# Designing an antibody against a DUF3421 protein

The target is a DUF3421 domain-containing protein from Calicophoron daubneyi: MGLTWESDSDGHVPDNAISVGDGVYVARMRQSGDLIPGKVVPDNDKAYCCYGGREYEHTRYEVLCNEGSRRYDWVADSDGHVPDDAVEAGRSSQGDKIYIARSRINGEPVVGKVQDGLDCAYFPYGGEEHVKTNYEVLVTRD

The starting antibody Fv, numbered sequentially along each chain, is: VH: EVQLQQSGPELVQPGASVKISCKTSGYDFTRYLMHWVKQSHGKSLEWIGGIQPKDDFISYKQSFKDKATLTVDKSSSTAYMELNSLTSEDSAVYYCATRKLKYWGQGTLVTVSA VL: DILLTQSPAILSVSPGERVSFSCRASQSIDIDLHWFQQRINGSPRLLIEYATKLASGIPSRFSGSGSGTDFTLTINSVESEDIADYYCQQSDELPWTFGSGTKLEIK

Computed backbone of the complex, before any changes:
Amino acid sequence: MGLTWESDSDGHVPDNAISVGDGVYVARMRQSGDLIPGKVVPDNDKAYCCYGGREYEHTRYEVLCNEGSRRYDWVADSDGHVPDDAVEAGRSSQGDKIYIARSRINGEPVVGKVQDGLDCAYFPYGGEEHVKTNYEVLVTRD
Amino acid sequence: EVQLQQSGPELVQPGASVKISCKTSGYDFTRYLMHWVKQSHGKSLEWIGGIQPKDDFISYKQSFKDKATLTVDKSSSTAYMELNSLTSEDSAVYYCATRKLKYWGQGTLVTVSA
Amino acid sequence: DILLTQSPAILSVSPGERVSFSCRASQSIDIDLHWFQQRINGSPRLLIEYATKLASGIPSRFSGSGSGTDFTLTINSVESEDIADYYCQQSDELPWTFGSGTKLEIK
Repeated sequence: MGLTWESDSDGHVPDNAISVGDGVYVARMRQSGDLIPGKVVPDNDKAYCCYGGREYEHTRYEVLCNEGSRRYDWVADSDGHVPDDAVEAGRSSQGDKIYIARSRINGEPVVGKVQDGLDCAYFPYGGEEHVKTNYEVLVTRD
Repeated sequence: EVQLQQSGPELVQPGASVKISCKTSGYDFTRYLMHWVKQSHGKSLEWIGGIQPKDDFISYKQSFKDKATLTVDKSSSTAYMELNSLTSEDSAVYYCATRKLKYWGQGTLVTVSA
Repeated sequence: DILLTQSPAILSVSPGERVSFSCRASQSIDIDLHWFQQRINGSPRLLIEYATKLASGIPSRFSGSGSGTDFTLTINSVESEDIADYYCQQSDELPWTFGSGTKLEIK
């Protein structure tokens, strides 16, 4: 397993952090009893996730890093589906698996979640939780 | 077979409230957002809001935040929309719809008498 | 909110003719544009999802094209049962929005 979750804070990211472009990196953090993937934006000194219609700011988080040069890809999916090779980032308080999604909002890259048993992806942006029915999922490759 | 069965038409006075039901069957109620859509006579469709039956997600179009309240009852697979403080501008057909608007209820006519 | 502008408001064609409906978004919505048919006294019916994907049970005379801001619904050979209003709808962001509609009339 070449992908690792590394603790960081205050907008910092480790050297091998996975970027989605434009100074945005993949993170996860605990919110409302869930462990939720989201984004860290070093220029803002903060990470972000979404839950219950809102975006939440975090100054402590884990960053997804590629220490072993593991092959990974972003694969298009829709309607709450994920590919078999999807990276599990966390879980809901009810035990549902949560996967890493990316998309764009207003031309900006965003990172969010697809949760088992739901029908869309959710993304933190502009203080709100956004819904996308079409998105990309982070998968590992052999 | 997926079915969304809405409650019957309502004729109400201004200032009243109405609660429309949308009873569902034939699919996993908790997996899909339930959406509500307004259609005034001879006009286009307007998204009111959506609710995720499984978690705390609810979203409203801004113009409906003080007008509509969305709830669900998971045990009966039923979604509800309450409209408050009705005026003649609220007279319309109201739809529930799910699975990215693939399945629609038959609509509920609300008429607010002058 | 994303504005969807449909044109024209009314299309009047003869049976068997090809007809196209236009929908323009106020900002790029990639392929997150869907088309609906609504016959008189009926609920909306999904025709096309994600700009080009024909919905299950919809006749192959219907097709969709476009991405970004400009989208088209086409009926290759109009039939009398196609008399209806047609709406585009975007799912790129909440609130979801619909176009104002195009009425199809058959001469």

All structures and binding outcomes here are computed, not measured.

## The heavy chain's CDR-H2 and its surroundings

Q: Heavy Phe57 rests against target Gly53, Tyr122, Glu129 and Val131. Would you keep a design with lysine in its place, or drop it?

A: Drop it; predicted binding suffers greatly, and no reliable pose emerges. A flexible, charged chain probably cannot cover this patch as a flat ring does.

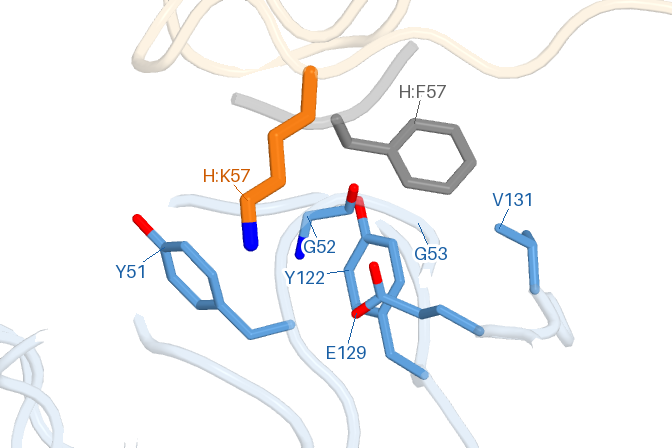
Lysine (orange) in place of heavy Phe57 (gray), overlaid on the earlier pose near target Gly53, Tyr122, Glu129 and Val131 (blue). Here and below, any dashes link polar atoms that lie close in one sampled model; the text counts only contacts that most of the models share.

Q: Heavy Arg31 touches target Gly117 and Leu118 and hydrogen-bonds to the backbones of Asp79 and Asp119. Could asparagine in its place, with leucine in place of heavy Phe57, weaken the interaction?

A: Yes, it is predicted to be much weaker, with no dependable pose. Losing arginine's reach or phenylalanine's ring could explain it, but their effects cannot be separated.

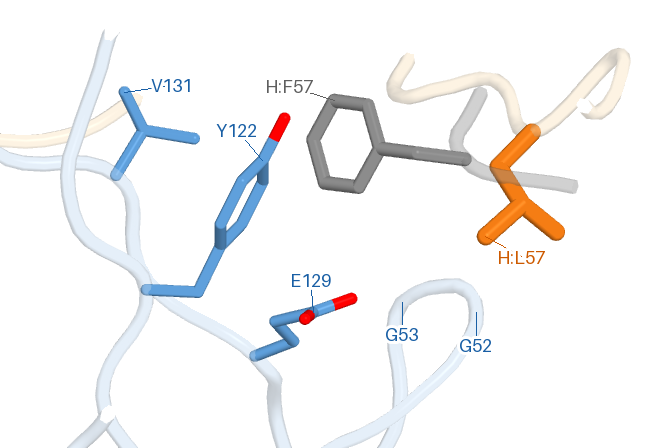
Leucine in place of heavy Phe57, overlaid on the earlier pose near target Gly53, Tyr122 and Val131.

Q: Heavy Lys54 forms a salt bridge with target Asp96 and touches Leu118. Does leucine in its place damage the interface?

A: No, predicted binding benefits, and this becomes the running best. Leucine gives up the bridge but stays against target Leu118, suggesting that nonpolar contact matters more here than charge.

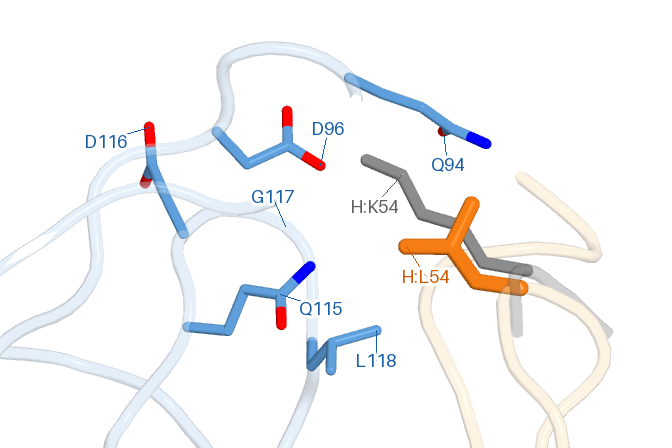
Leucine in place of heavy Lys54, near target Asp96 and Leu118.

## Around CDR-L1 and CDR-H1

Q: Light Asp32 hydrogen-bonds to target Asn134. With leucine in its place, would one anticipate poorer predicted binding than with the running best?

A: Yes, far weaker binding is predicted, and the pose becomes uncertain. Leucine's side chain cannot hydrogen-bond, which may leave the target's amide without a partner.

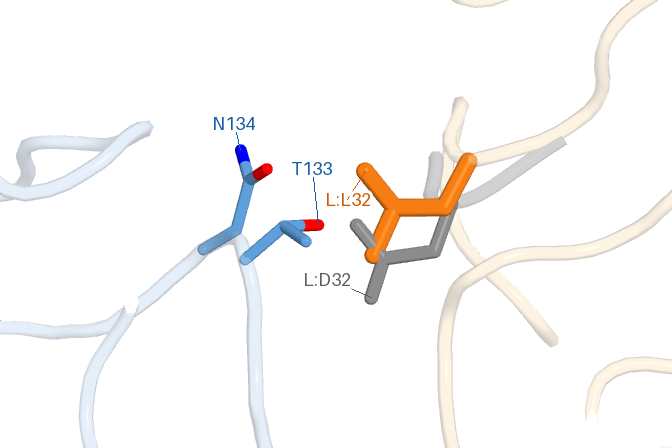
Leucine in place of light Asp32, near target Thr133 and Asn134.

Q: Heavy Leu33 hydrogen-bonds through its backbone to target Asp119, while light Ser91 bonds to target Thr133. Does binding survive tryptophan in place of Leu33 together with threonine in place of Ser91?

A: Yes, and it is predicted to improve, so both carry forward. Both bonds persist, and tryptophan adds a hydrogen bond to target Tyr122 and contact with Val131, although heavy Gln52 leaves target Leu118. The larger ring plausibly helps, but neither replacement is tested alone.

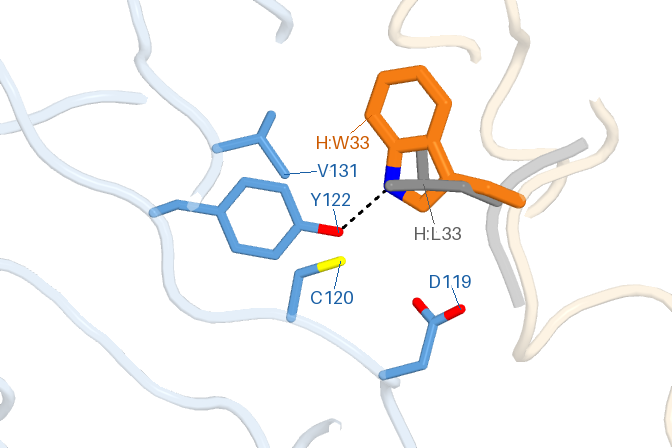
Tryptophan in place of heavy Leu33, near target Asp119, Tyr122 and Val131.

Q: Heavy Tyr32 lies against target Asp119. With glutamate in its place, is the design predicted to bind less or more avidly than the running best?

A: Much less avidly, by prediction. Glutamate still touches target Asp119, but the two negative charges probably repel. Heavy Lys100 also loses its salt bridge to target Asp79.

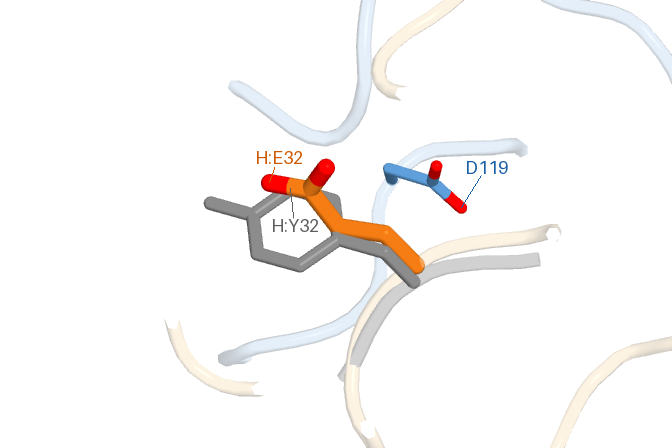
Glutamate in place of heavy Tyr32, beside target Asp119.

Q: Heavy Trp33 now contacts target Asp119, Tyr122 and Val131. Would you keep or drop a design with glutamate in its place?

A: Drop it; computed binding falls sharply, without a trustworthy pose. Glutamate likely removes nonpolar packing while bringing negative charge toward target Asp119.

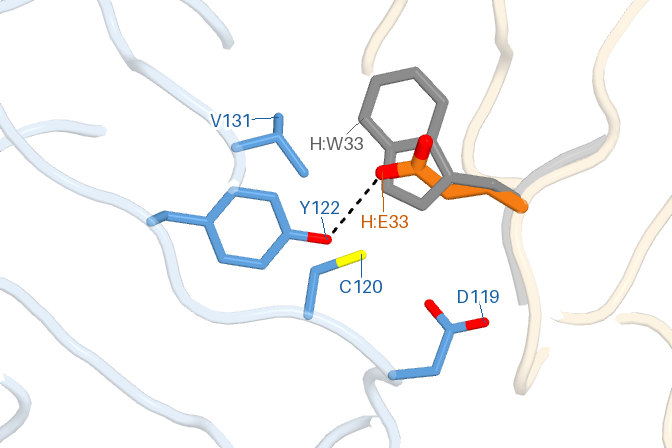
Glutamate in place of heavy Trp33, near target Asp119, Tyr122 and Val131.

## Heavy position 55

Q: Heavy Asp55 sits close to the like charge of target Glu129. Could leucine in its place weaken the interaction?

A: Unlikely; a large gain is predicted, making this the running best. Leucine settles against target Leu118 and Tyr122, and heavy Leu54 now reaches target Gln94. Relieved repulsion and new hydrophobic contact probably both contribute.

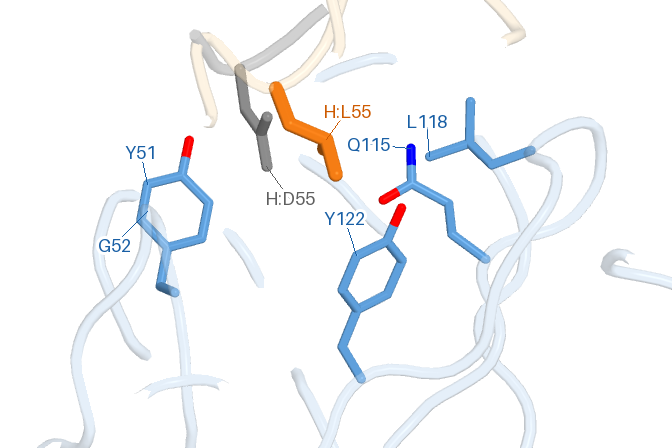
Leucine in place of heavy Asp55, near target Leu118 and Tyr122.

Q: Heavy Leu55 nestles against target Leu118 and Tyr122. Can you tell whether lysine in its place damages the interface?

A: Yes, predicted binding suffers. Lysine keeps only the Leu118 contact. Heavy Leu54 leaves target Gln94, and heavy Arg31 loses the bonds it has by now formed to target Asp96 and the Asp116 backbone. The site appears to prefer a hydrophobic group to either charge.

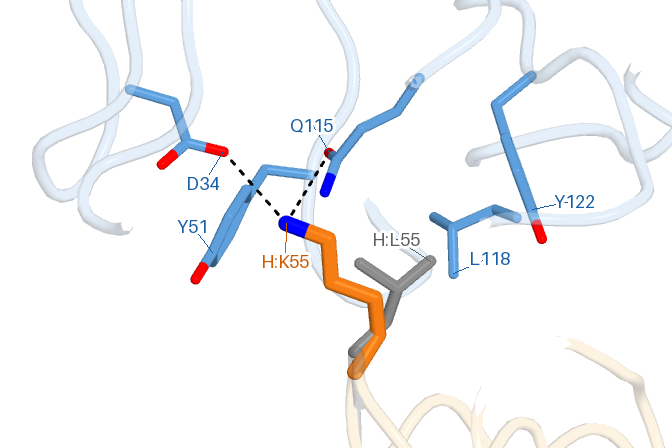
Lysine in place of heavy Leu55, near target Leu118 and Tyr122.

## The light chain's face and heavy position 54

Q: Light Asp92 holds target Lys132 through a salt bridge and a backbone hydrogen bond. Would one anticipate a drop in predicted binding with leucine in its place?

A: Yes, much weaker binding is predicted. The backbone bond remains, but the bridge goes, as does heavy Leu54's contact with target Gln94. This charge pair seems important.

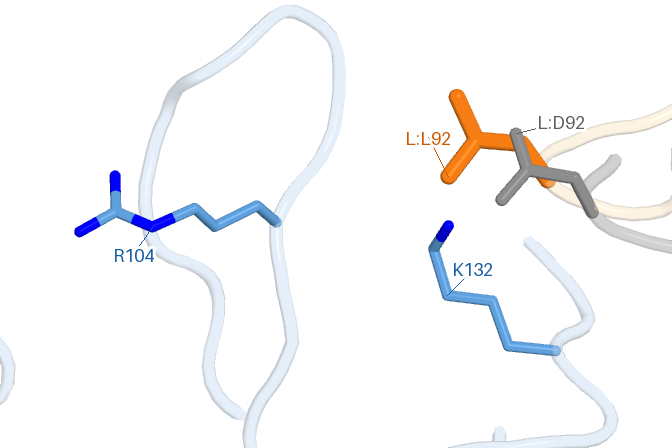
Leucine in place of light Asp92, near target Arg104 and Lys132.

Q: Heavy Leu54 touches target Gln94 and Leu118. Light Tyr50 touches target Ser78 and Asn134 and hydrogen-bonds to Asp79 and Thr133. Does binding survive tyrosine in place of Leu54 and serine in place of Tyr50 intact?

A: No, it weakens in the model. Heavy Tyr54 bonds to target Asp96 and still touches Leu118, but heavy Arg31 loses its Asp96 bridge, and light Ser50 makes no lasting contact. Removing the well-connected light-chain ring is a plausible cause, though the pairing leaves this unresolved.

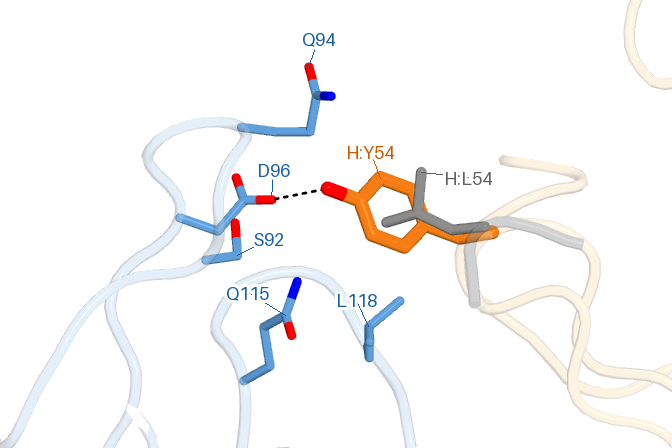
Tyrosine in place of heavy Leu54, near target Gln94, Asp96 and Leu118.

Q: Light Leu94 leans on target Val131. Is valine in its place predicted to give less or more avid binding than the running best?

A: Less avid, the model predicts. Valine is also hydrophobic but makes no consistent target contact, probably because it is too short.

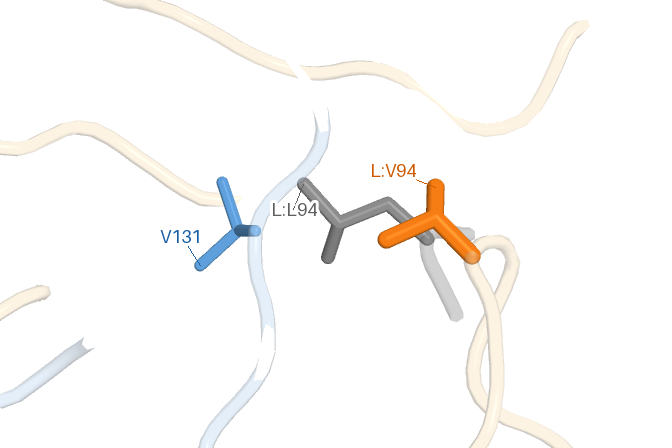
Valine in place of light Leu94, near target Val131.

## The heavy loops around target Leu118 and Asp119

Q: Heavy Arg31 bridges to target Asp96, bonds to the Asp116 backbone and lies along Gly117 and Leu118. Would you keep or drop serine in its place?

A: Drop it; predicted binding suffers badly. Serine bonds to the backbones of target Gly117 and Asp119, which apparently cannot make up for arginine's charge and length.

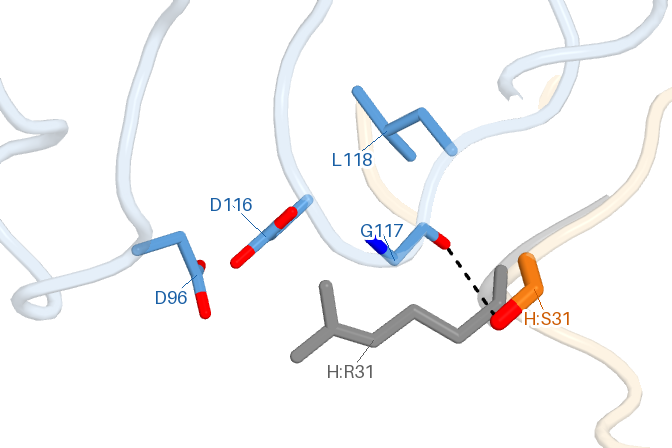
Serine in place of heavy Arg31, near target Asp96, Asp116, Gly117 and Leu118.

Q: Could threonine in place of heavy Leu55, which contacts target Leu118 and Tyr122, weaken the interaction?

A: Yes, a large loss is predicted. Like lysine, threonine touches only Leu118, and the same contacts of heavy Arg31 and Leu54 disappear. Being uncharged seems insufficient without enough nonpolar bulk to meet target Tyr122.

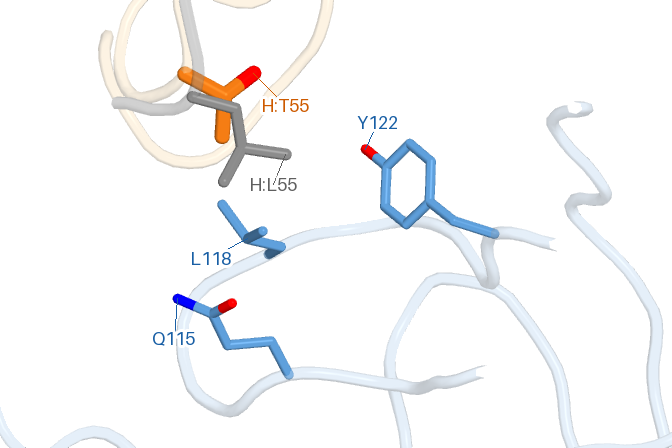
Threonine in place of heavy Leu55, near target Leu118 and Tyr122.

Q: Heavy Lys100, in CDR-H3, lies against target Asp79 and Thr133. Does histidine in its place damage the interface?

A: No, predicted binding holds about level, and the running best keeps lysine. Histidine retains both contacts and adds hydrogen bonds to target Asp79 and Asp119. The contacts do not explain why no gain follows.

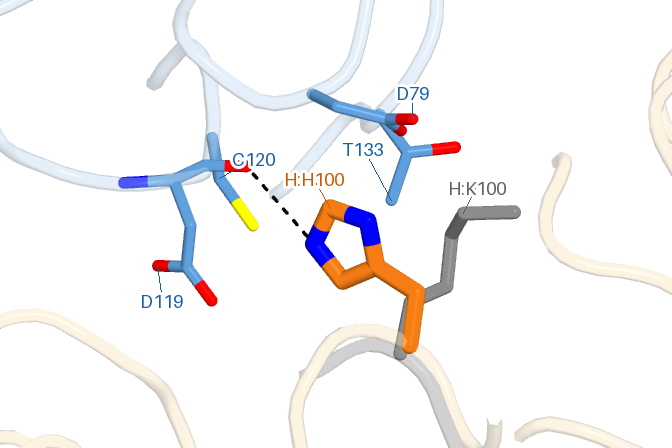
Histidine in place of heavy Lys100, near target Asp79, Asp119 and Thr133.

Q: Heavy Trp33 covers target Tyr122 and Val131 and bonds to Tyr122 and Asp119. Would one anticipate poorer predicted binding with asparagine in its place?

A: Yes, far poorer binding is predicted, with no credible pose. Since leucine and tryptophan are accommodated while glutamate and asparagine are not, hydrophobic bulk is the likely requirement.

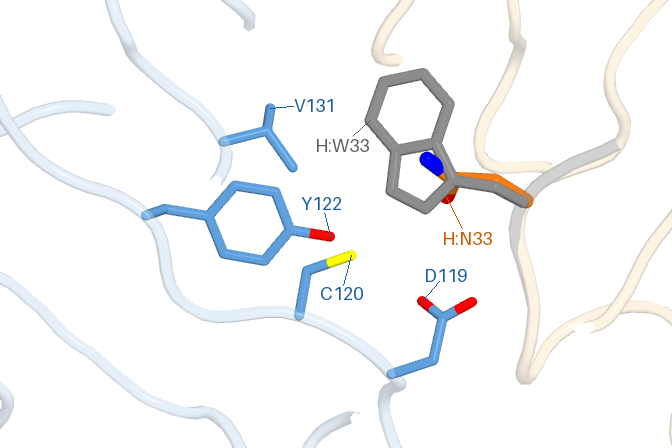
Asparagine in place of heavy Trp33, overlaid on the earlier pose near target Asp119, Tyr122 and Val131.

## What this target wants

The overall best design carries heavy Trp33, Leu54 and Leu55 and light Thr91. It has a confidently modelled interface and is predicted to bind far better than the start.

Its sequence is: VH: EVQLQQSGPELVQPGASVKISCKTSGYDFTRYWMHWVKQSHGKSLEWIGGIQPLLDFISYKQSFKDKATLTVDKSSSTAYMELNSLTSEDSAVYYCATRKLKYWGQGTLVTVSA VL: DILLTQSPAILSVSPGERVSFSCRASQSIDIDLHWFQQRINGSPRLLIEYATKLASGIPSRFSGSGSGTDFTLTINSVESEDIADYYCQQTDELPWTFGSGTKLEIK

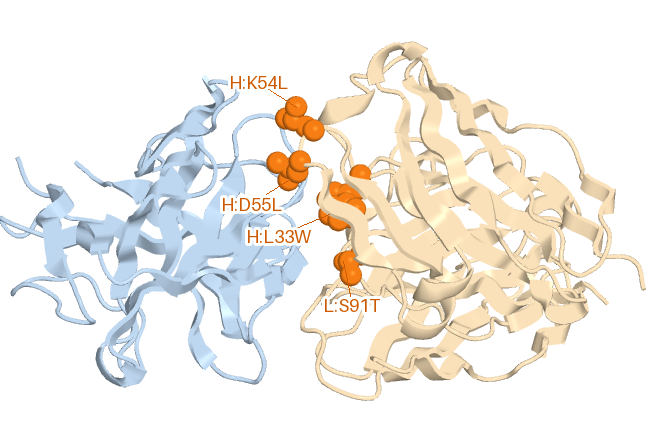
The final complex, with the target pale blue, the binder pale orange and the changed side chains as orange spheres.

The predictions favor hydrophobic cover over target Leu118, Tyr122 and Val131: leucines at heavy 54 and 55, aromatic rings at heavy 33 and 57, and leucine's reach at light 94.

Around that patch, they favor specific polar partners: heavy Arg31 for target Asp96, light Asp92 for target Lys132 and light Asp32 for target Asn134. Light Tyr50 also appears worth keeping for target Asp79 and Thr133, while heavy 100 accepts lysine or histidine.

They disfavor acidic side chains near target Asp119 and Glu129, charged or small polar residues on the hydrophobic patch, and replacements too short to reach the target. Extra hydrogen bonds alone do not ensure better predicted binding.